# A minibinder against superoxide dismutase from Tieghemiomyces parasiticus

The starting design was a helical minibinder of 79 residues, set against superoxide dismutase from Tieghemiomyces parasiticus. All structures and binding effects here were computed rather than measured, and they may be mistaken.

Target sequence: MKFLATSALLALASATVNADTKAKATFTGAQSGIAGCVEFSPIIKCGSSGSAITVNLQGFQPSDQGPFKYHIHALPVPADGNCTATSGHYNPTNIVANTTCVPSNSLATCEIGDLSGKHGSLNPASSAVPIVGNYVDSDVSVSSVTGLSVVIHAANGTRVACANIVAA

Starting binder: SREEIKKLLEEAKEILTEEEYEEYKKYLKRQPKDNGPYKEEEDEDILEYLEENKGNIYYFNGLAFLKYLIKERKEKLKQ

In silico complex, binder last:
């Protein structure tokens, strides 16, 4: 009876993420050429909460149709790199499908994982021009999203790249 | 800050060619409509667009391309 031990090991591997720990999704360039990272840092200022999010991405191919949306997805990327296996968007507040995300009212109208809906889509000028961004998301807890994934979508919805959010 | 953006735009006007500066403005006009497309032709309109998008990715998209164009022109001038 070997199956019980495997399940217990997976549960233990996810046991500890502390509030001061950063996490990041690293894109290696193996999927559609997109390389760089999306990093989540806990906000530790008095009266402030959420995450400081840094985006540094390059290598968007001209043949892929932008603008590119990106989201936190509910499941991690499996070992074979299959972005479809990440399931849907991270949406713990159960925002109804097709609700228009209004960034100034994000908790009521935006999926928590809808980074591009809240903070803008990725629109690189060319593959040589990086997208570098730094914004605050008061809805995203680093500890809650560590172990999930970031997925980048072409304009037609195709998942062109995905990466696991790993404690850094 | 607003002052830092203003200085960057002034530098761009000084060192970019007319074609490079027009390429930048065309890029801004093609950005997604989430915050409305850039439609204006004056430098103050570019500053206003960037200020309106502070805190989102469109601000950084606009700045990254501008800095890239300036850097590329400076490298060409060193030849």
């Amino acid at each position: 009876m070997k199956f019980l031990a495997t399940s217990a090991l997976l549960a233990l591997a996810s046991a500890t993420v502390n509030a001061d720990t950063k996490a990041k999704a690293t894109f290696t360039g193996a999927q559609s050429g997109i390389a760089g990272c999306v990093e989540f840092s806990p906000i530790i200022k008095c009266g402030s909460s959420g995450s400081a999010i840094t985006v540094n991405l390059q290598g968007f191919q001209p043949s892929d149709q932008g603008p590119f949306k990106y989201h936190i997805h509910a499941l991690p990327v499996p070992a074979d790199g299959n972005c479809t296996a990440t399931s849907g968007h991270y949406n713990p507040t159960n925002i109804v499908a097709n609700t228009t995300c209004v960034p100034s009212n994000s908790l009521a109208t935006c999926e928590i994982g809808d980074l591009s809906g809240k903070h803008g889509s990725l629109n690189p000028a060319s593959s040589a021009v990086p997208i570098v961004g730094n914004y605050v998301d008061s809805d995203v807890s680093v500890s809650s999203v560590t172990g999930l994934s970031v997925v980048i979508h072409a304009a037609n919805g195709t998942r062109v790249a995905c990466a696991n959010i790993v404690a850094a | 800050s607003r002052e830092e953006i203003k200085k960057l735009l002034e530098e761009a006007k000084e060192i970019l060619t007319e074609e490079e500066y027009e390429e930048y403005k065309k890029y801004l006009k093609r950005q997604p409509k989430d915050n409305g497309p850039y439609k204006e032709e004056e430098d103050e309109d570019i500053l206003e667009y960037l200020e309106e998008n502070k805190g989102n990715i469109y601000y950084f998209n606009g700045l990254a391309f501008l800095k890239y164009l300036i850097k590329e022109r400076k490298e060409k001038l060193k030849q």

The binder laid its helix 4 along the target segment from His119 to Asn134, mostly a loop leading into a strand. Binder Ile57 and Tyr58 sat by target His119, Gly120 and Ser121, Phe60 rested on the strand, and Phe65 and Tyr68 met target Val129. From outside that helix, binder Tyr27 and Pro32 reached target Asn123.

Each mutant was compared with its parent, the best design up to that point. Edits always name binder residues.

## The middle of helix 4

Asn61Val was predicted to be strongly deleterious. Binder Asn61 had only grazed target Ser121, Leu122, Asn123 and Ile131, yet with valine no reliable bound arrangement emerged. Valine cannot hydrogen-bond through its side chain and suits helices poorly, and either property may have mattered.

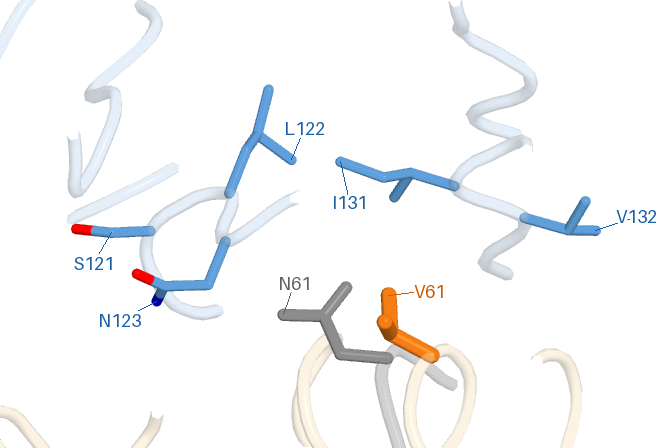
Asn61Val is shown near target Ser121, Leu122, Asn123, Ile131 and Val132, with the old side chain gray, the new one orange and target residues blue. The close-ups each come from a single predicted structure, whose polar contacts are dashed; the description keeps to bonds found in a majority of the models.

Ile57Val/Phe60Met came out far behind in the prediction. Binder Ile57 had lain against target His119, Gly120, Ser121 and Ile131, while Phe60 covered Val132, Gly133 and Asn134. The mutant could not be placed with confidence. Shortening one side chain and removing the other's flat ring probably cost packing, though their shares could not be separated.

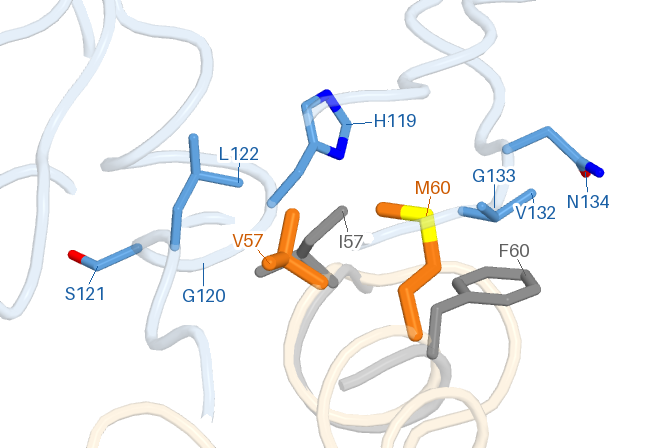
Ile57Val/Phe60Met is shown with target His119 to Leu122 and Val132 to Asn134.

Asn61Phe was computed to be highly unfavorable. Replacing the lightly touching amide with a large ring again left no dependable complex. With small and large hydrophobic residues both faring badly, the nearby target loop seemed to call for a polar partner.

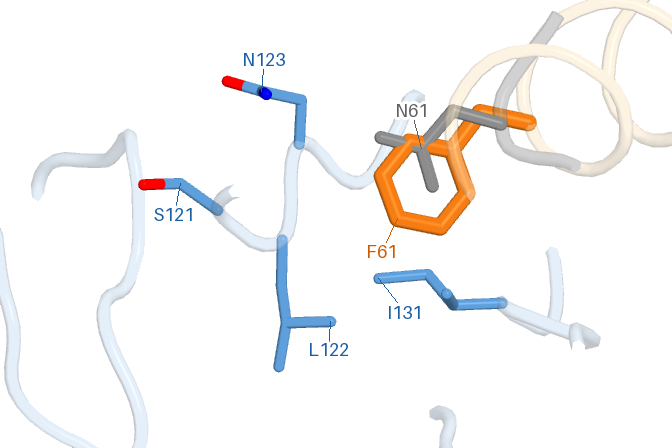
Asn61Phe is shown beside target Ser121, Leu122, Asn123 and Ile131.

Ala64Leu was predicted to be neutral, and the parent was retained. Alanine had brushed target Val129 and Pro130, whereas leucine packed against both and Val132. Binder Asp34 and Asn61 gained hydrogen bonds, but Ile57 lost its contact with target Ser121, and Phe65 with Val129. The gains and losses may have cancelled.

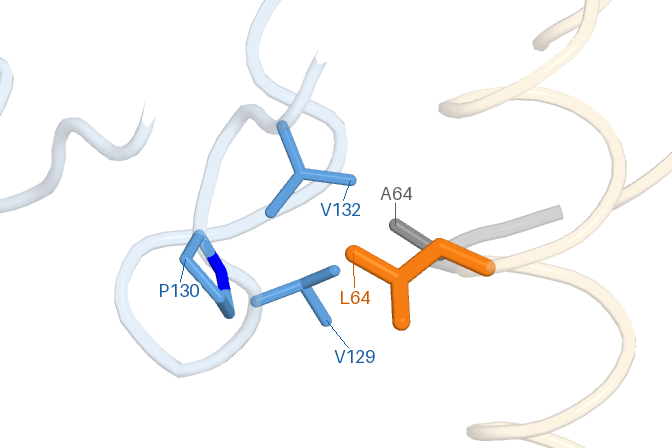
Ala64Leu is shown with target Val129, Pro130 and Val132.

## The ends of the helix 4 contact face

Tyr68Glu was predicted to bind more weakly. The binder's tyrosine had leaned on target Val129, and the glutamate mutant had no trustworthy placement. A charged carboxylate was presumably a poor substitute for a ring over this nonpolar side chain.

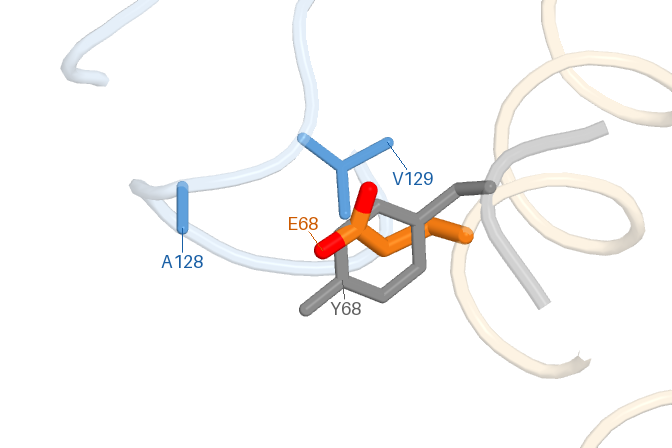
Tyr68Glu is shown near target Ala128 and Val129.

For Tyr58Thr, the computed effect was unfavorable. Binder Tyr58 had covered target Gly120 and Ser121 and hydrogen-bonded to the Ser121 backbone. With threonine, the model settled on no convincing complex. Threonine kept a hydroxyl but probably lacked the reach and broad face needed to lie across this loop.

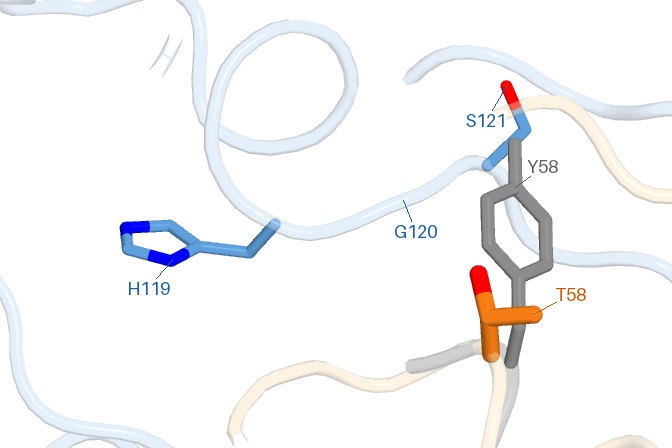
Tyr58Thr is shown beside target His119, Gly120 and Ser121.

Ile57Met was predicted to bind much more tightly and became the parent. Methionine preserved the main-chain hydrogen bond to target His119 and the packing on His119 and Gly120. It gave up Ser121 and Ile131 but reached Val55, Leu122, Gly133 and Tyr135. Its long, flexible side chain apparently entered a largely hydrophobic recess that branched isoleucine filled less well. Binder Asn61 also settled against target Asn123, while Phe65 left Val129.

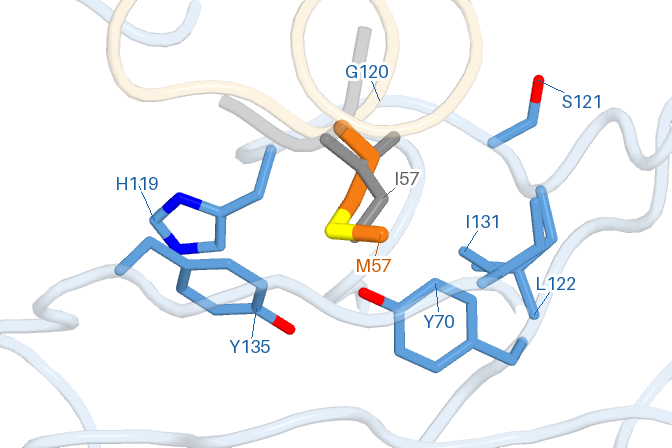
Ile57Met is shown among target Tyr70, His119 to Leu122, Ile131 and Tyr135.

## Between the target's loop and strand

Met57Ile/Phe60Tyr was predicted to be severely damaging. Restoring isoleucine withdrew position 57 from target Leu122, Gly133 and Tyr135, and binder Asn61 lost its hydrogen bond to target Ser121. Tyr60 kept the strand packing and added a hydrogen bond to the Asn134 backbone. Losing methionine could have explained the drop, leaving tyrosine's own effect unclear.

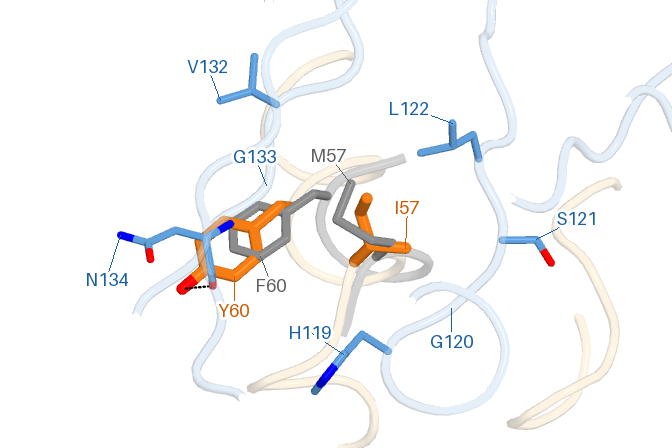
Met57Ile/Phe60Tyr is shown with target His119 to Leu122 and Val132 to Asn134.

The prediction put Phe60Tyr/Asn61Tyr far behind the parent. In that parent, binder Asn61 hydrogen-bonded to the backbone of target Ser121 and Asn123. Tyr61 kept the Ser121 bond and reached Ile131, but lost the Asn123 bond. Tyr60 bonded to target Asn134 and left Val132, while binder Tyr27, Met57 and Tyr58 each lost packing on the loop. Crowding at position 61 would fit the phenylalanine result, although neither edit was isolated.

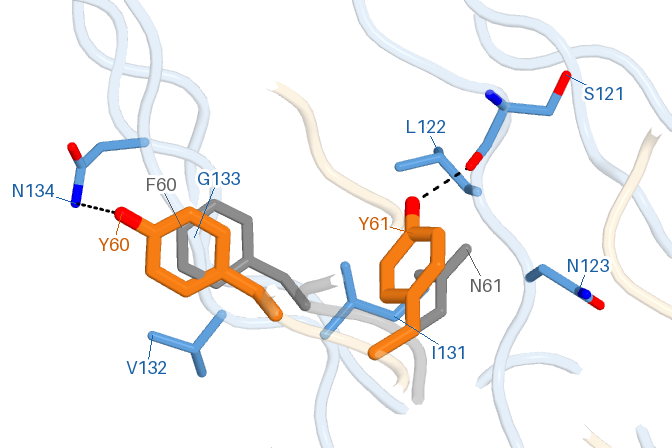
Phe60Tyr/Asn61Tyr is shown with target Ser121 to Asn123 and Ile131 to Asn134.

Asn61Gln was predicted to be beneficial and was carried forward alongside Met57. Glutamine maintained the hydrogen bonds to the target Ser121 and Asn123 backbone, kept the packing on Leu122 and Asn123, and extended to Ile131. Binder Tyr58 gained a further bond to target Ser121, while Phe60 lost Val132. The extra methylene seemed to add packing while preserving the slender amide that valine, phenylalanine and tyrosine all lacked.

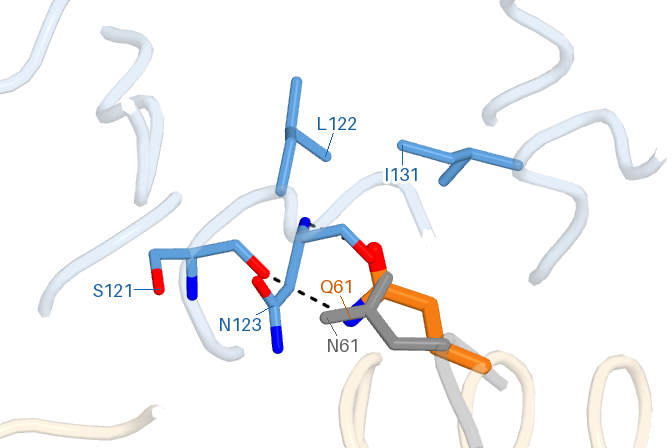
Asn61Gln is shown against target Ser121, Leu122, Asn123 and Ile131.

## The binder's loops and the rim of the interface

Gln31Met/Asn56Thr came out level with the parent in the prediction and was not kept. Both positions lay in binder loops. Gln31 had skimmed target Pro67 and Asn123, and methionine skimmed only Asn123. Threonine loosened the contact that Asn56 had made with target His119, suggesting that this packing contributed little.

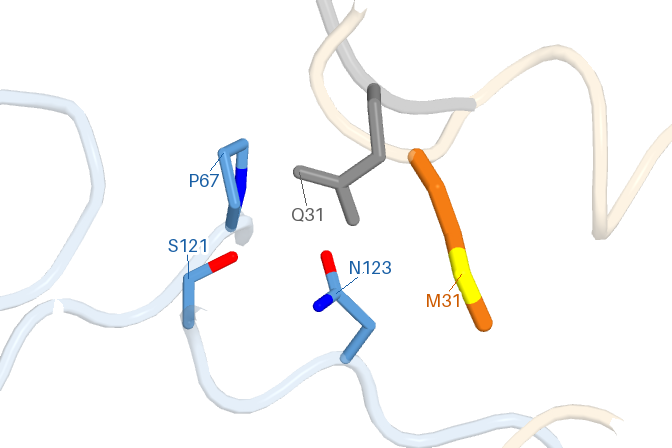
Gln31Met is shown near target Pro67, Ser121 and Asn123.

Gly55Ile/Tyr68His was computed to be unfavorable. Binder Gly55 had lain just within reach of target Asn134 and Tyr135, and isoleucine only brushed Tyr135. Histidine retained Tyr68's contact with target Val129 but lost Ala128. The smaller, more polar ring may have covered this patch less well, or replacing glycine may have strained the binder's loop.

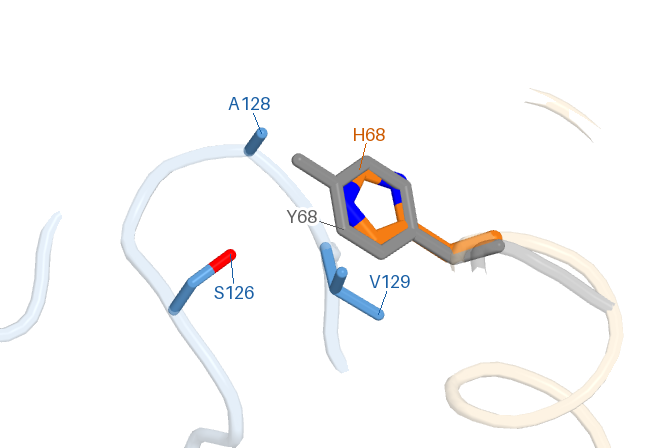
Tyr68His is shown with target Ser126, Ala128 and Val129.

Gln31Met/Glu51Leu was predicted to be tolerated, without an advantage, so the parent stayed. This time methionine packed against target Asn123, which glutamine had only skimmed. Position 51, in binder helix 3, made no lasting target contact as either residue. The firmer contact at position 31 apparently offered little.

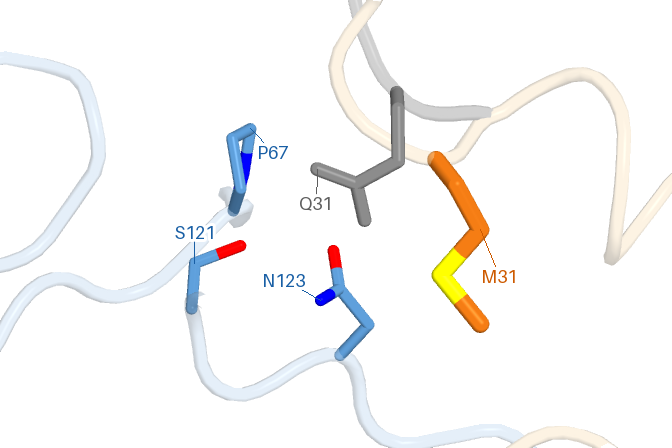
Gln31Met is shown with target Pro67, Ser121 and Asn123.

Gln31Met/Ala64Asn was predicted to be advantageous, and both edits entered the parent. Met31 again packed on target Asn123, which binder Pro32 also reached as Tyr27 lost its packing there. Where Ala64 had merely grazed target Val129, asparagine hydrogen-bonded to the Val132 backbone. An amide suits exposed main chain on a strand, and leucine here had brought no net gain. Since the other Met31 mutants were neutral, Asn64 was the likelier contributor, but it was never tested alone.

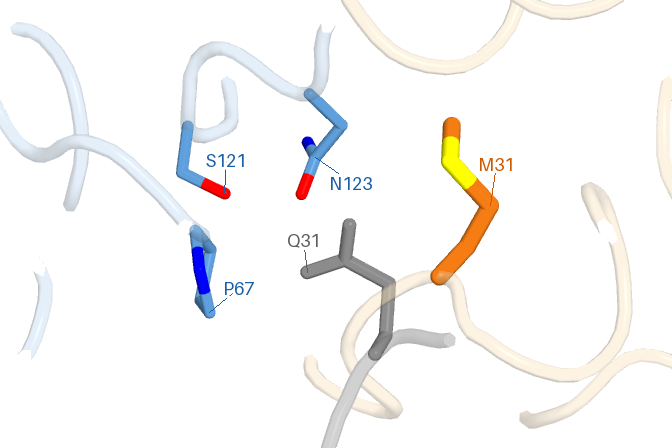
Gln31Met is shown beside target Pro67, Ser121 and Asn123.

Asn56Thr on its own was computed to be neutral and was not adopted. Threonine made only glancing contact with target His119, where asparagine had packed, and binder Met57 also lost its packing there. The contacts did not explain why these losses carried no apparent cost.

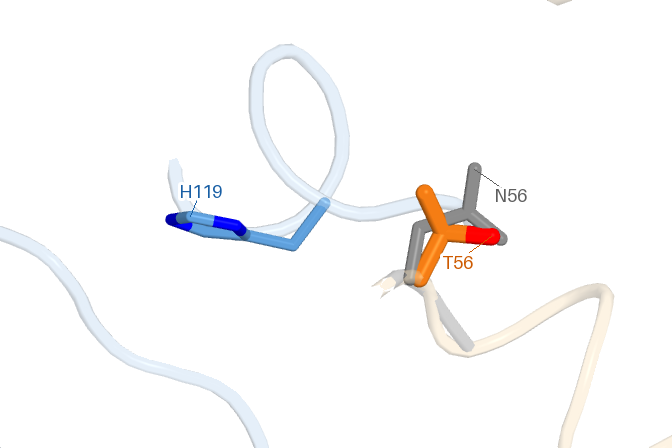
Asn56Thr is shown next to target His119.

## What the target wants from a binder

The best design overall carried Gln31Met/Ile57Met/Asn61Gln/Ala64Asn. It was predicted to bind much more tightly than the start, with a confidently modelled interface.

Final binder: SREEIKKLLEEAKEILTEEEYEEYKKYLKRMPKDNGPYKEEEDEDILEYLEENKGNMYYFQGLNFLKYLIKERKEKLKQ

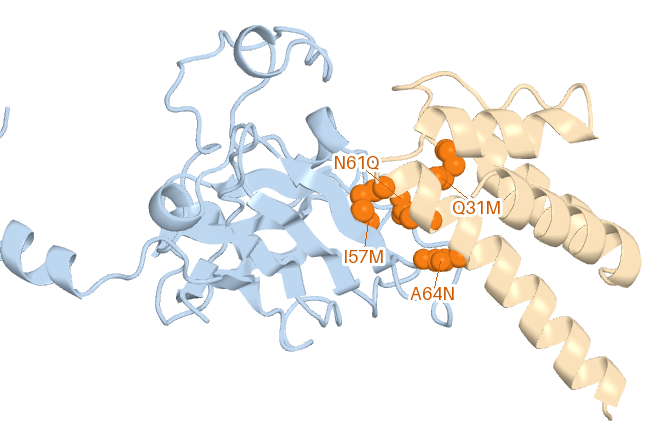
The final complex is shown with the target pale blue, the binder pale orange and the side chains that differ from the start as orange spheres.

The predictions favored a helix combining hydrophobic reach with hydrogen bonds to the target's backbone. At binder position 57 they preferred long, flexible methionine, extending toward target Val55 and Tyr135. At 61 they preferred an amide, especially glutamine, bonding to the Ser121 and Asn123 backbone. Asparagine at 64, bonding to Val132, was also favored, though only in combination with Met31.

Around these, the predictions supported keeping binder Tyr58 over target Gly120 and Ser121, and Tyr68 over Ala128 and Val129. Phe60 remained the cautious choice against the strand, since its replacements were tried only with other edits. Binder positions 31, 51 and 56 appeared more permissive. The choices to avoid, according to the predictions, were isoleucine and probably valine at 57, valine or aromatic rings at 61, short threonine at 58 and charged glutamate at 68.